Designing a minibinder against a Thalassomonas protein

The target was a carboxypeptidase regulatory-like domain-containing protein from Thalassomonas, possibly just one domain of it. Its site combined a stretch of strands, an acidic loop and a loop bearing hydrophobic side chains.

Target sequence: MFGLLFKYTIDLCPEIRGRMTYKGKPITNLEVSRSLTYSDEDEEVDTTITDNDGFFSFPKAQMKSRLPASIFHEPVIRQVLVLNYQDKNYLVWHFTQKQIKPHLAIVNILKQLDVELTNSEIYHDFENIEEPGKLHTAVGICRWENDFKDTQP

Starting binder, 88 residues: QRLKEIAELFLALLSEADDEIEAFQREKSGGDPSPQEIIQLARRRIYKILALAREKGLSPDDPIVKYFVKKILKRYAIFYRYVQFRRQ

Predicted starting complex, target first:
């Protein structure tokens, strides 16, 4: 009975910090949207705007839920960053977190996004720090420092 | 336990839907599927949920069956939304 009343903290997305450029020049005053979805529940959306040097940030996001106590629980969190620039949609970041706590690799990557809008959208396969030999996959135009293996499709 | 086993089988069907969607998203040379094609993919997954339910003696009106049908519908609705985003 008490287990059904207990609420777990769900870490939806770590802090995000990055910079937006177009052909190497910072893009100022650009709105960036973040969409977070836990276990197919309603989407949570927030936005930010790039500063004069093209930097943007999103705070860490969390929620409370009883779902982890359920045998039907699927710990799936979709993290999506998108923007529209000059009437074109750009997928910056898409990652599916398959646990209610953050992955260390994702925490490290999301603090240093380099988003050049002329980049192609690619699948990034990179090492899972907590489980060596296993890979994470993220999709988008963003890049980051080469501290992690990056596998192109 | 029988209920836990049933839950694991339904969760596996959801995982298969994720694999199918990822395969379409990784496709570089093919066009995005049409709204009709996405609807047909969702219908096929719903049929699999209902077939599993029948095999395990569950009615289509059982709350567990309805729950997983809703999750399938939501999964493919998210995929549809992604496809529409790419077309802009």
């Amino acid at each position: 009975m008490f287990g059904l009343l207990f609420k777990y903290t769900i870490d939806l997305c770590p802090e995000i910090r990055g910079r937006m450029t177009y052909k190497g020049k910072p893009i100022t005053n650009l709105e960036v949207s973040r969409s977070l979805t836990y276990s197919d529940e309603d989407e949570e959306v927030d936005t930010t705007i790039t500063d004069n040097d093209g930097f943007f940030s999103f705070p860490k996001a969390q929620m409370k839920s009883r779902l982890p106590a359920s045998i039907f629980h699927e710990p799936v969190i979709r993290q999506v960053l998108v923007l529209n620039y000059q009437d074109k949609n750009y997928l910056v970041w898409h990652f599916t977190q398959k646990q209610i706590k953050p992955h260390l690799a994702i925490v490290n990557i999301l603090k240093q996004l380099d988003v050049e809008l002329t980049n192609s959208e690619i699948y990034h396969d990179f090492e899972n720090i907590e489980e060596p030999g296993k890979l994470h996959t993220a999709v988008g135009i963003c890049r980051w420092e080469n501290d992690f293996k990056d596998t192109q499709p | 336990q029988r209920l836990k086993e049933i839950a694991e089988l339904f969760l596996a069907l959801l995982s298969e839907a994720d694999d199918e969607i990822e395969a379409f998203q990784r496709e570089k040379s093919g066009g995005d599927p049409s709204p009709q094609e996405i609807i047909q993919l969702a219908r096929r997954r719903i049929y699999k949920i209902l077939a599993l339910a029948r095999e395990k003696g569950l009615s289509p009106d059982d709350p567990i069956v309805k729950y997983f049908v809703k999750k399938i519908l939501k999964r493919y609705a998210i995929f549809y939304r992604y496809v529409q985003f790419r077309r802009q």

The binder met the site through its first and third helices. Each candidate was made from, and compared with, the best design so far, called the baseline. All structures and effects came from computation rather than experiment.

The first candidate was R75->K, and predicted binding went up. In helix 3, both side chains formed salt bridges with target D40 and E74 while lying near the positive target R78, so these contacts did not explain the gain. Elsewhere, binder E22 picked up a hydrogen bond to target T137. This became the baseline.

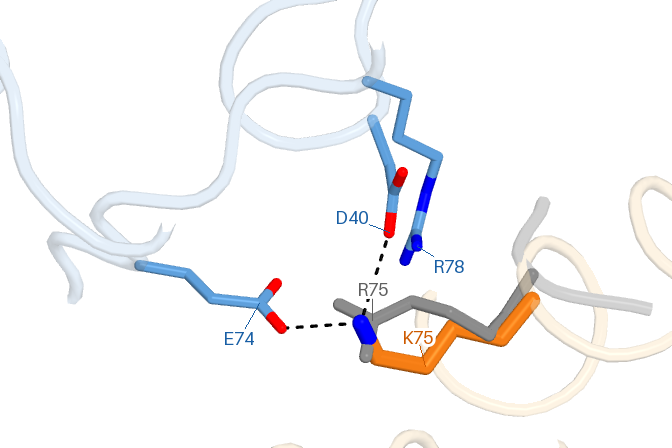
R75->K beside target D40, E74 and R78, with the old side chain gray, the new one orange and target residues blue. In every panel, a dashed line is a polar contact in that particular model; some don't hold up in repeat predictions, and the text doesn't count them.

With G30->P and F79->Y, the modelled grip tightened. Neither position, in a loop and helix 3 respectively, held a steady target contact before or after, although binder Y82 gained a hydrogen bond to target H94. Proline may have stiffened the loop, but the credit could not be divided. Both replacements were kept.

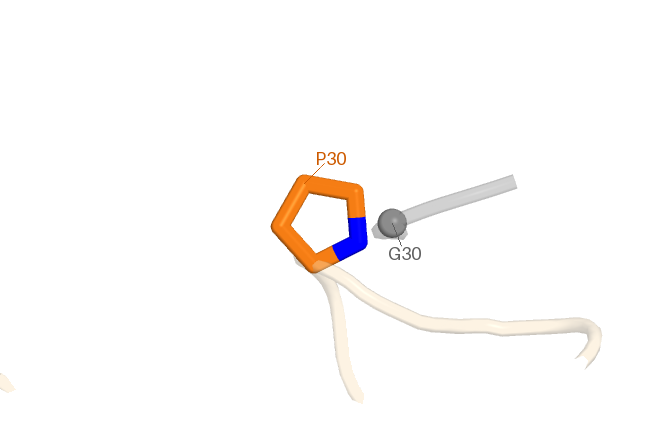
G30->P, with no target residue near enough to draw.

S29->V with F68->Y was worth a look, because it greatly impaired predicted binding. Loop residue 29 lost its faint touch on target Y123, while either ring at 68, in helix 3, rested against target F72. Binder L11 also left that target ring. Neither replacement could be blamed alone, and the baseline stood.

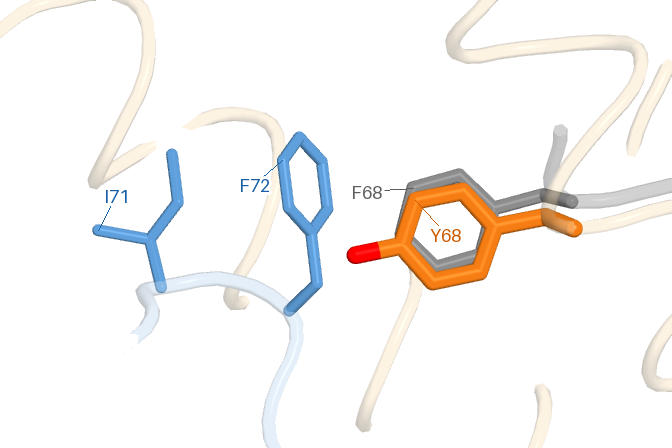
F68->Y beside target I71 and F72.

For Q25->M with F68->Y, the predicted direction of binding was upward. Position 25, in helix 1, only grazed target Y123 either way. Y68 kept the packing against target F72 and added a hydrogen bond to its backbone, while binder L3 and K4 gained contacts with target F72 and I71, respectively. The hydroxyl plausibly helped secure this loop, though its effect was not isolated. Both replacements entered the baseline.

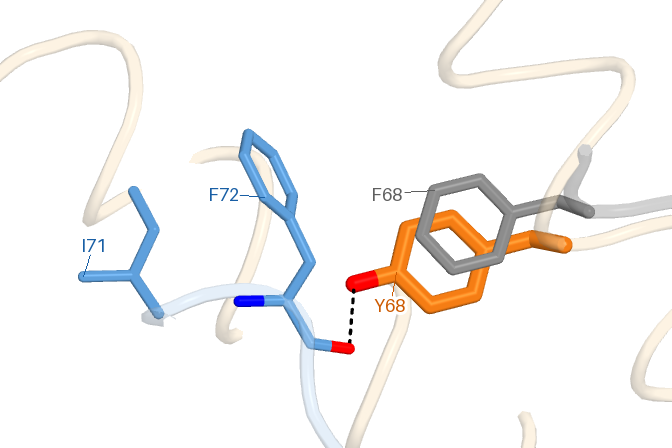
F68->Y with target I71 and F72.

The computed grip of the K75->R variant loosened sharply. Arginine kept the salt bridge to target E74 but lost the one to target D40. Since it had reached both in the starting design, the likelier lesson was that lysine's smaller charged group fitted better here. K75 stayed.

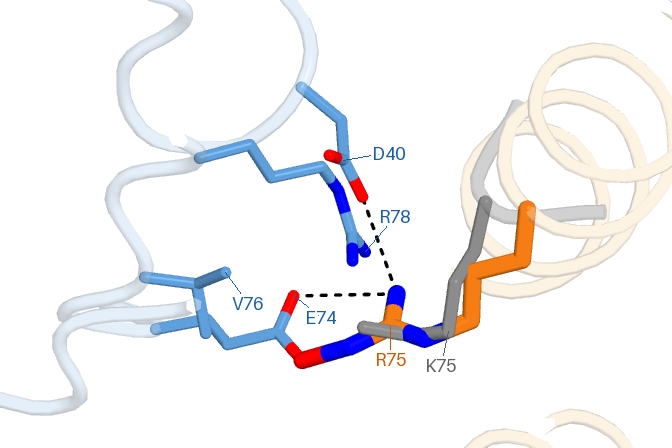
K75->R among target D40, E74, V76 and R78.

S29->V alone merited a look, as it severely weakened predicted binding. Serine had rested against target Y123, whereas valine made no lasting contact. Farther away, binder L11 lost target F72, and binder S15 lost a backbone hydrogen bond with target K98. A branched side chain may have strained the binder's loop and disturbed helix 1. Serine was retained.

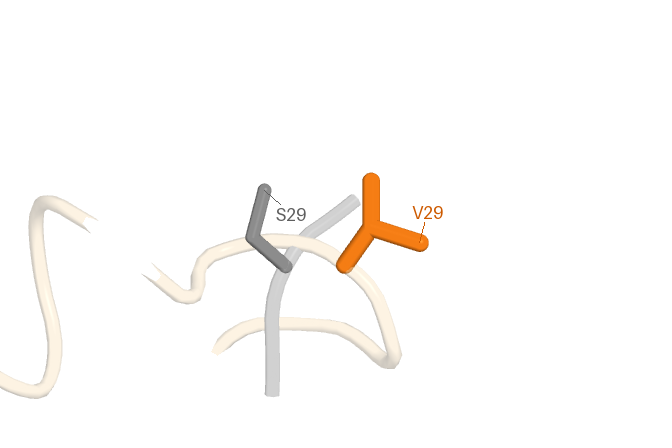
S29->V, with the old binder laid onto the new pose and no target residue near enough to draw.

For S29->V with F85->Y, predicted binding went steeply downward. Valine did touch target Y123 this time, so losing that contact could not be the whole problem. Near the end of helix 3, Y85 kept target V82 and N89, lost target Y90 and hydrogen-bonded to the backbone of target L83. Valine was the likelier culprit, given its effect alone. The pair was dropped.

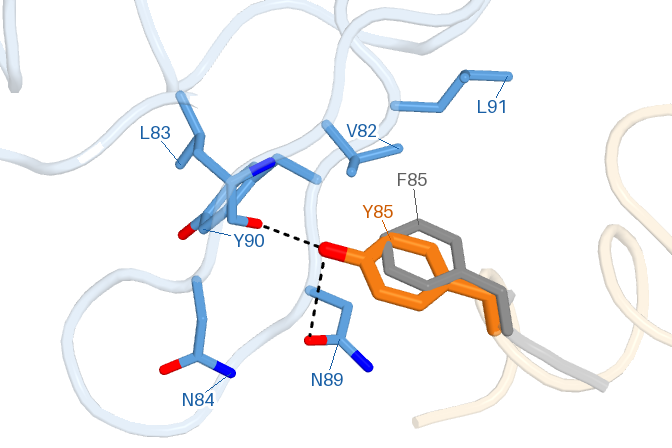
F85->Y near target V82, L83, N89 and Y90.

With R26->E and Y82->D, the expected grip loosened drastically. Binder R26, in helix 1, had lain against target Y123 and paired with target D125, while binder Y82, in helix 3, had covered target V80 and H94. The variant could not be placed reliably, leaving its contacts unknown. Charge repulsion and lost aromatic packing were both plausible causes, and neither replacement was kept.

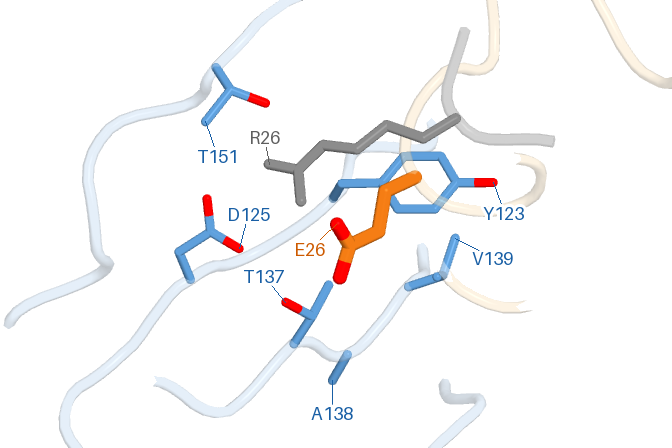
R26->E, with the variant laid onto the earlier design's pose, near target Y123, D125 and T137.

K4->R with F85->Y deserved a look, because it left predicted binding about level. Arginine in helix 1 leaned on target I71 as lysine had. Y85 traded packing against target Y90 for another hydrogen bond to target N89, perhaps an even exchange. The baseline was unchanged.

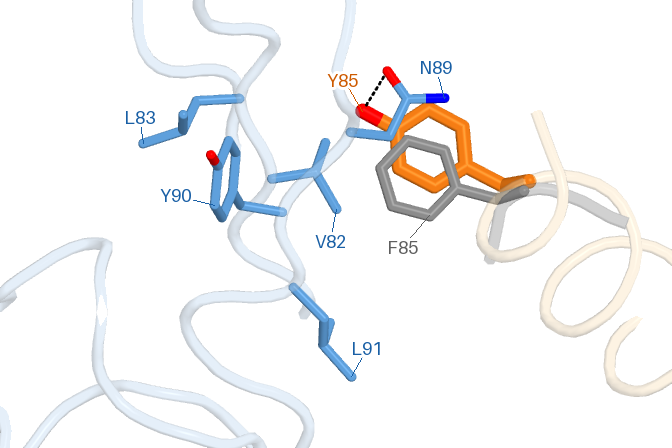
F85->Y beside target V82, N89, Y90 and L91.

For L3->A with Y68->F, the computed direction of binding was sharply downward. Leucine, early in helix 1, had covered target I71 and F72, but alanine scarcely reached the former. F68 still met target F72 but could not hydrogen-bond to its backbone. Either loss could have weakened the hold on this loop, and both replacements were discarded.

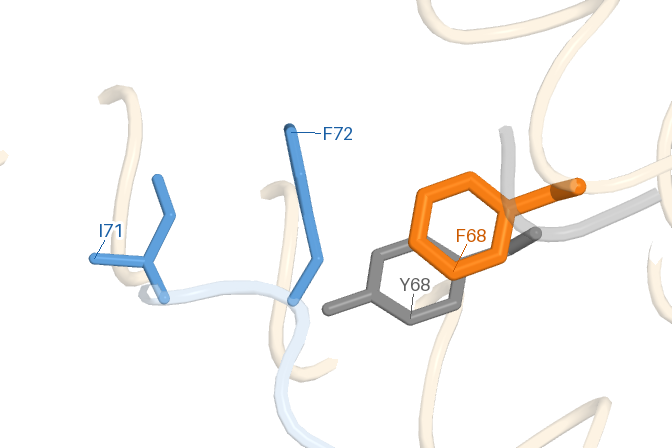
Y68->F beside target I71 and F72.

The modelled grip of the variant carrying E22->Q and R26->F loosened greatly, and the binder shifted position. In helix 1, residue 22 exchanged a hydrogen bond to target T96 for packing against target T137. F26 lay against target I122 and Y123, without arginine's salt bridge to target D125. Packing apparently could not replace those polar contacts, and the baseline held.

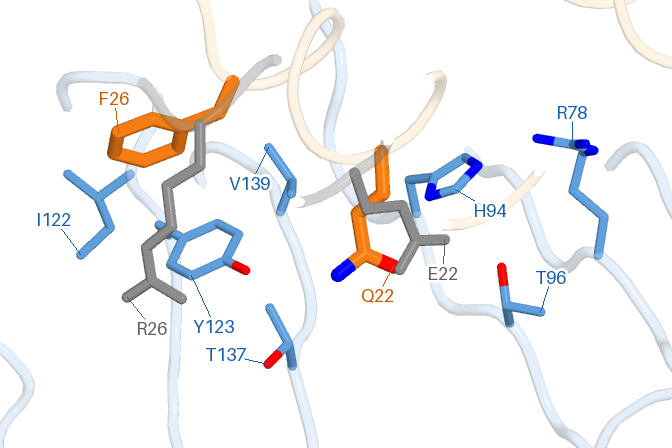
R26->F and E22->Q near target T96, I122, Y123 and T137.

Y79->E with R86->K was worth examining, because it badly impaired predicted binding. In this baseline, Y79 lay against target R78 and hydrogen-bonded to it. Glutamate formed no salt bridge there and only brushed target H94. K86, late in helix 3, preserved the bridge to target E121, which made the lost tyrosine the stronger suspect. Neither was carried forward.

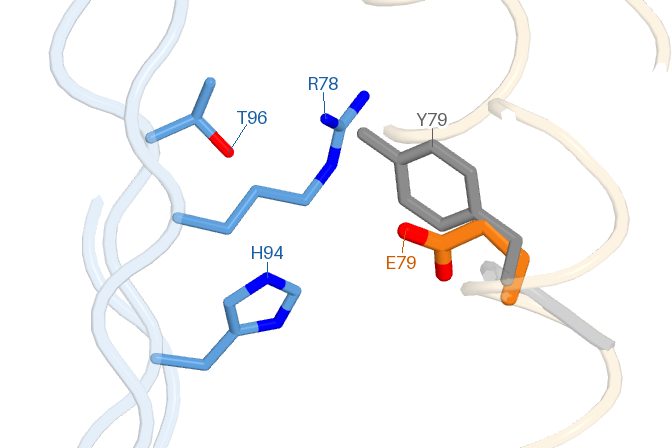
Y79->E near target R78, H94 and T96.

K74->S sent predicted binding far downward. This helix 3 lysine had formed a salt bridge with target E41, while serine merely touched target D40. A short, neutral side chain seemed a poor match for the acidic loop, and lysine stayed.

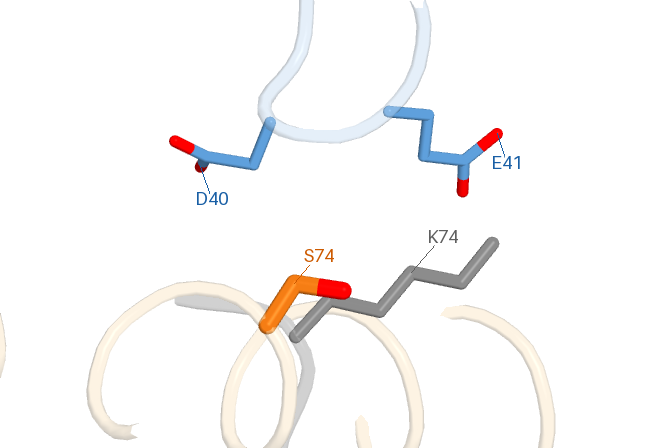
K74->S beside target D40 and E41.

With D18->N and K74->V, the computed grip slackened severely. Asparagine in helix 1 hydrogen-bonded to target E74 and R78, relieving a like-charge encounter with the first but giving up a salt bridge with the second. Valine, like serine, touched target D40 and lost target E41. That might have sufficed, so the effect of N18 remained unclear. The pair was set aside.

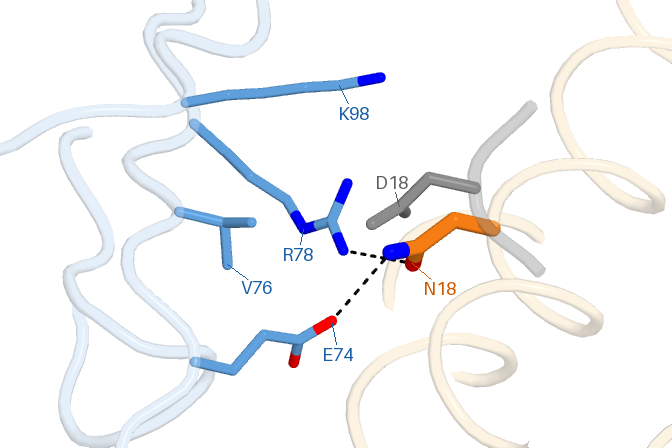
D18->N among target E74, V76, R78 and K98.

K4->R alone was worth a look, because it hardly moved predicted binding. Both residues rested on target I71, suggesting that either long side chain could supply the packing. The baseline kept lysine.

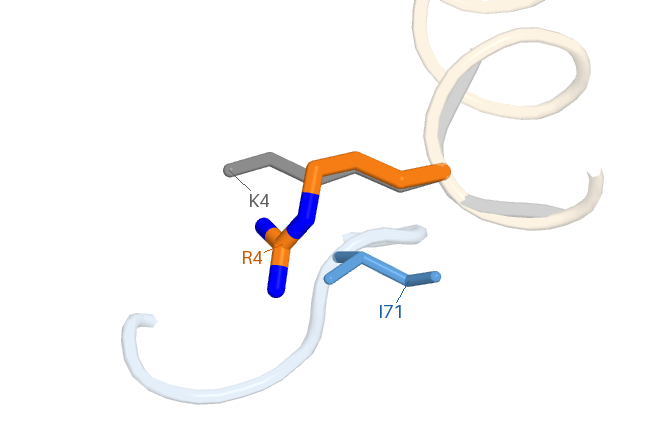
K4->R beside target I71.

For F85->Y alone, predicted binding showed no clear direction. The ring stayed against target V82 and N89, again losing target Y90 and adding a hydrogen bond to target N89. This tolerance supported blaming valine in the earlier pairing with S29->V. F85 remained.

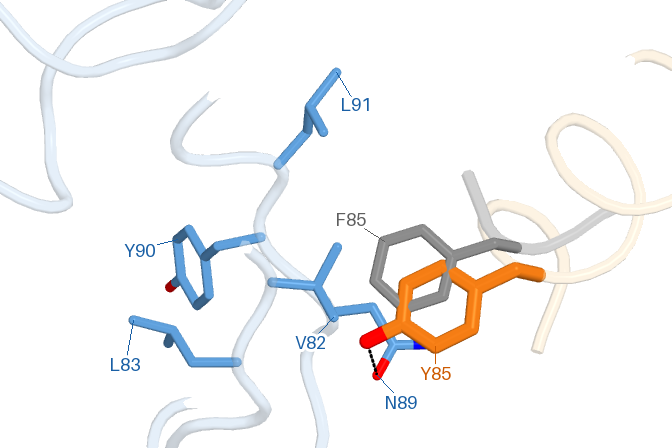
F85->Y with target V82, L83, N89, Y90 and L91.

The modelled grip of the I78->F variant neither tightened nor loosened. This helix 3 position switched from target D40 to target R78 and V80, while binder Y82 gave up target V80 and reached target L91. The larger ring seemed only to redistribute the packing and was not adopted.

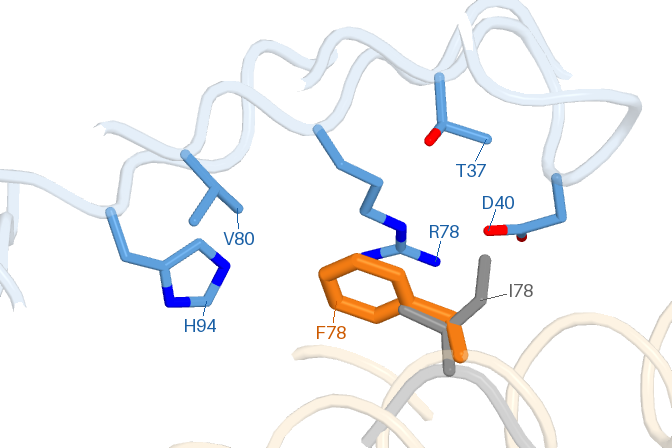
I78->F near target D40, R78, V80 and H94.

K74->R merited attention, because it strongly impaired predicted binding. Arginine hydrogen-bonded to the backbone of target D40 and E41 but lost lysine's salt bridge to the latter. Together with serine and valine, this suggested that the position needed a well-placed charge. The replacement was rejected.

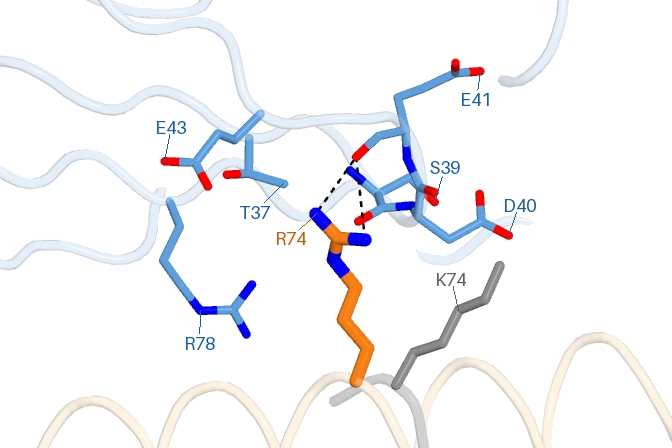
K74->R near target S39, D40, E41 and E43.

The best design overall was the fourth candidate, carrying Q25->M, G30->P, F68->Y, R75->K and F79->Y. It was predicted to bind far better than the start, with a confidently modelled interface.

Final sequence: QRLKEIAELFLALLSEADDEIEAFMREKSPGDPSPQEIIQLARRRIYKILALAREKGLSPDDPIVKYYVKKILKKYAIYYRYVQFRRQ

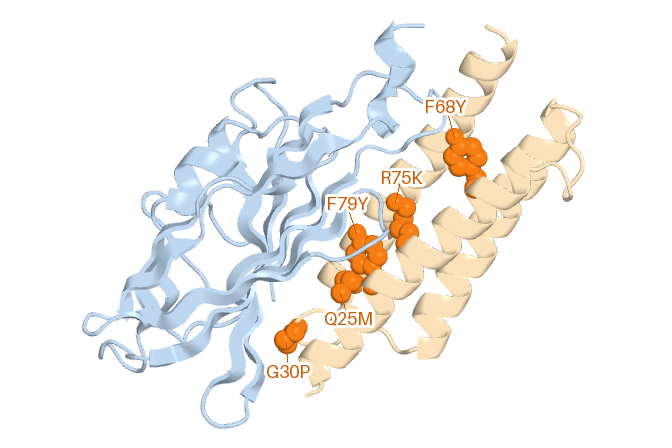
The whole final complex, with the target pale blue, the binder pale orange and side chains that differ from the start as orange spheres.

At the acidic part of the site, the predictions favored lysines at binder positions 74 and 75, the first paired with target E41 and the second with target D40 and E74. Around target I71 and F72, they favored a hydrophobic patch including binder L3 and L11, with binder Y68 adding a hydrogen bond. Along the strands, the best design placed binder R26 against target Y123 and D125, binder Y79 against target R78, and binder Y82 over target V80 and H94, although these positions, like 3 and 68, were only changed in pairs.

The predictions tolerated lysine or arginine at binder position 4, isoleucine or phenylalanine at 78, and phenylalanine or tyrosine at 85. They argued against arginine at 74 or 75, short neutral residues at 74, valine for serine at 29 and, less directly, acids at 26, 79 or 82. Many of the weaker candidates also lost distant contacts, so the predictions favored designs that kept binder L11 on target F72 and binder S15 on target K98.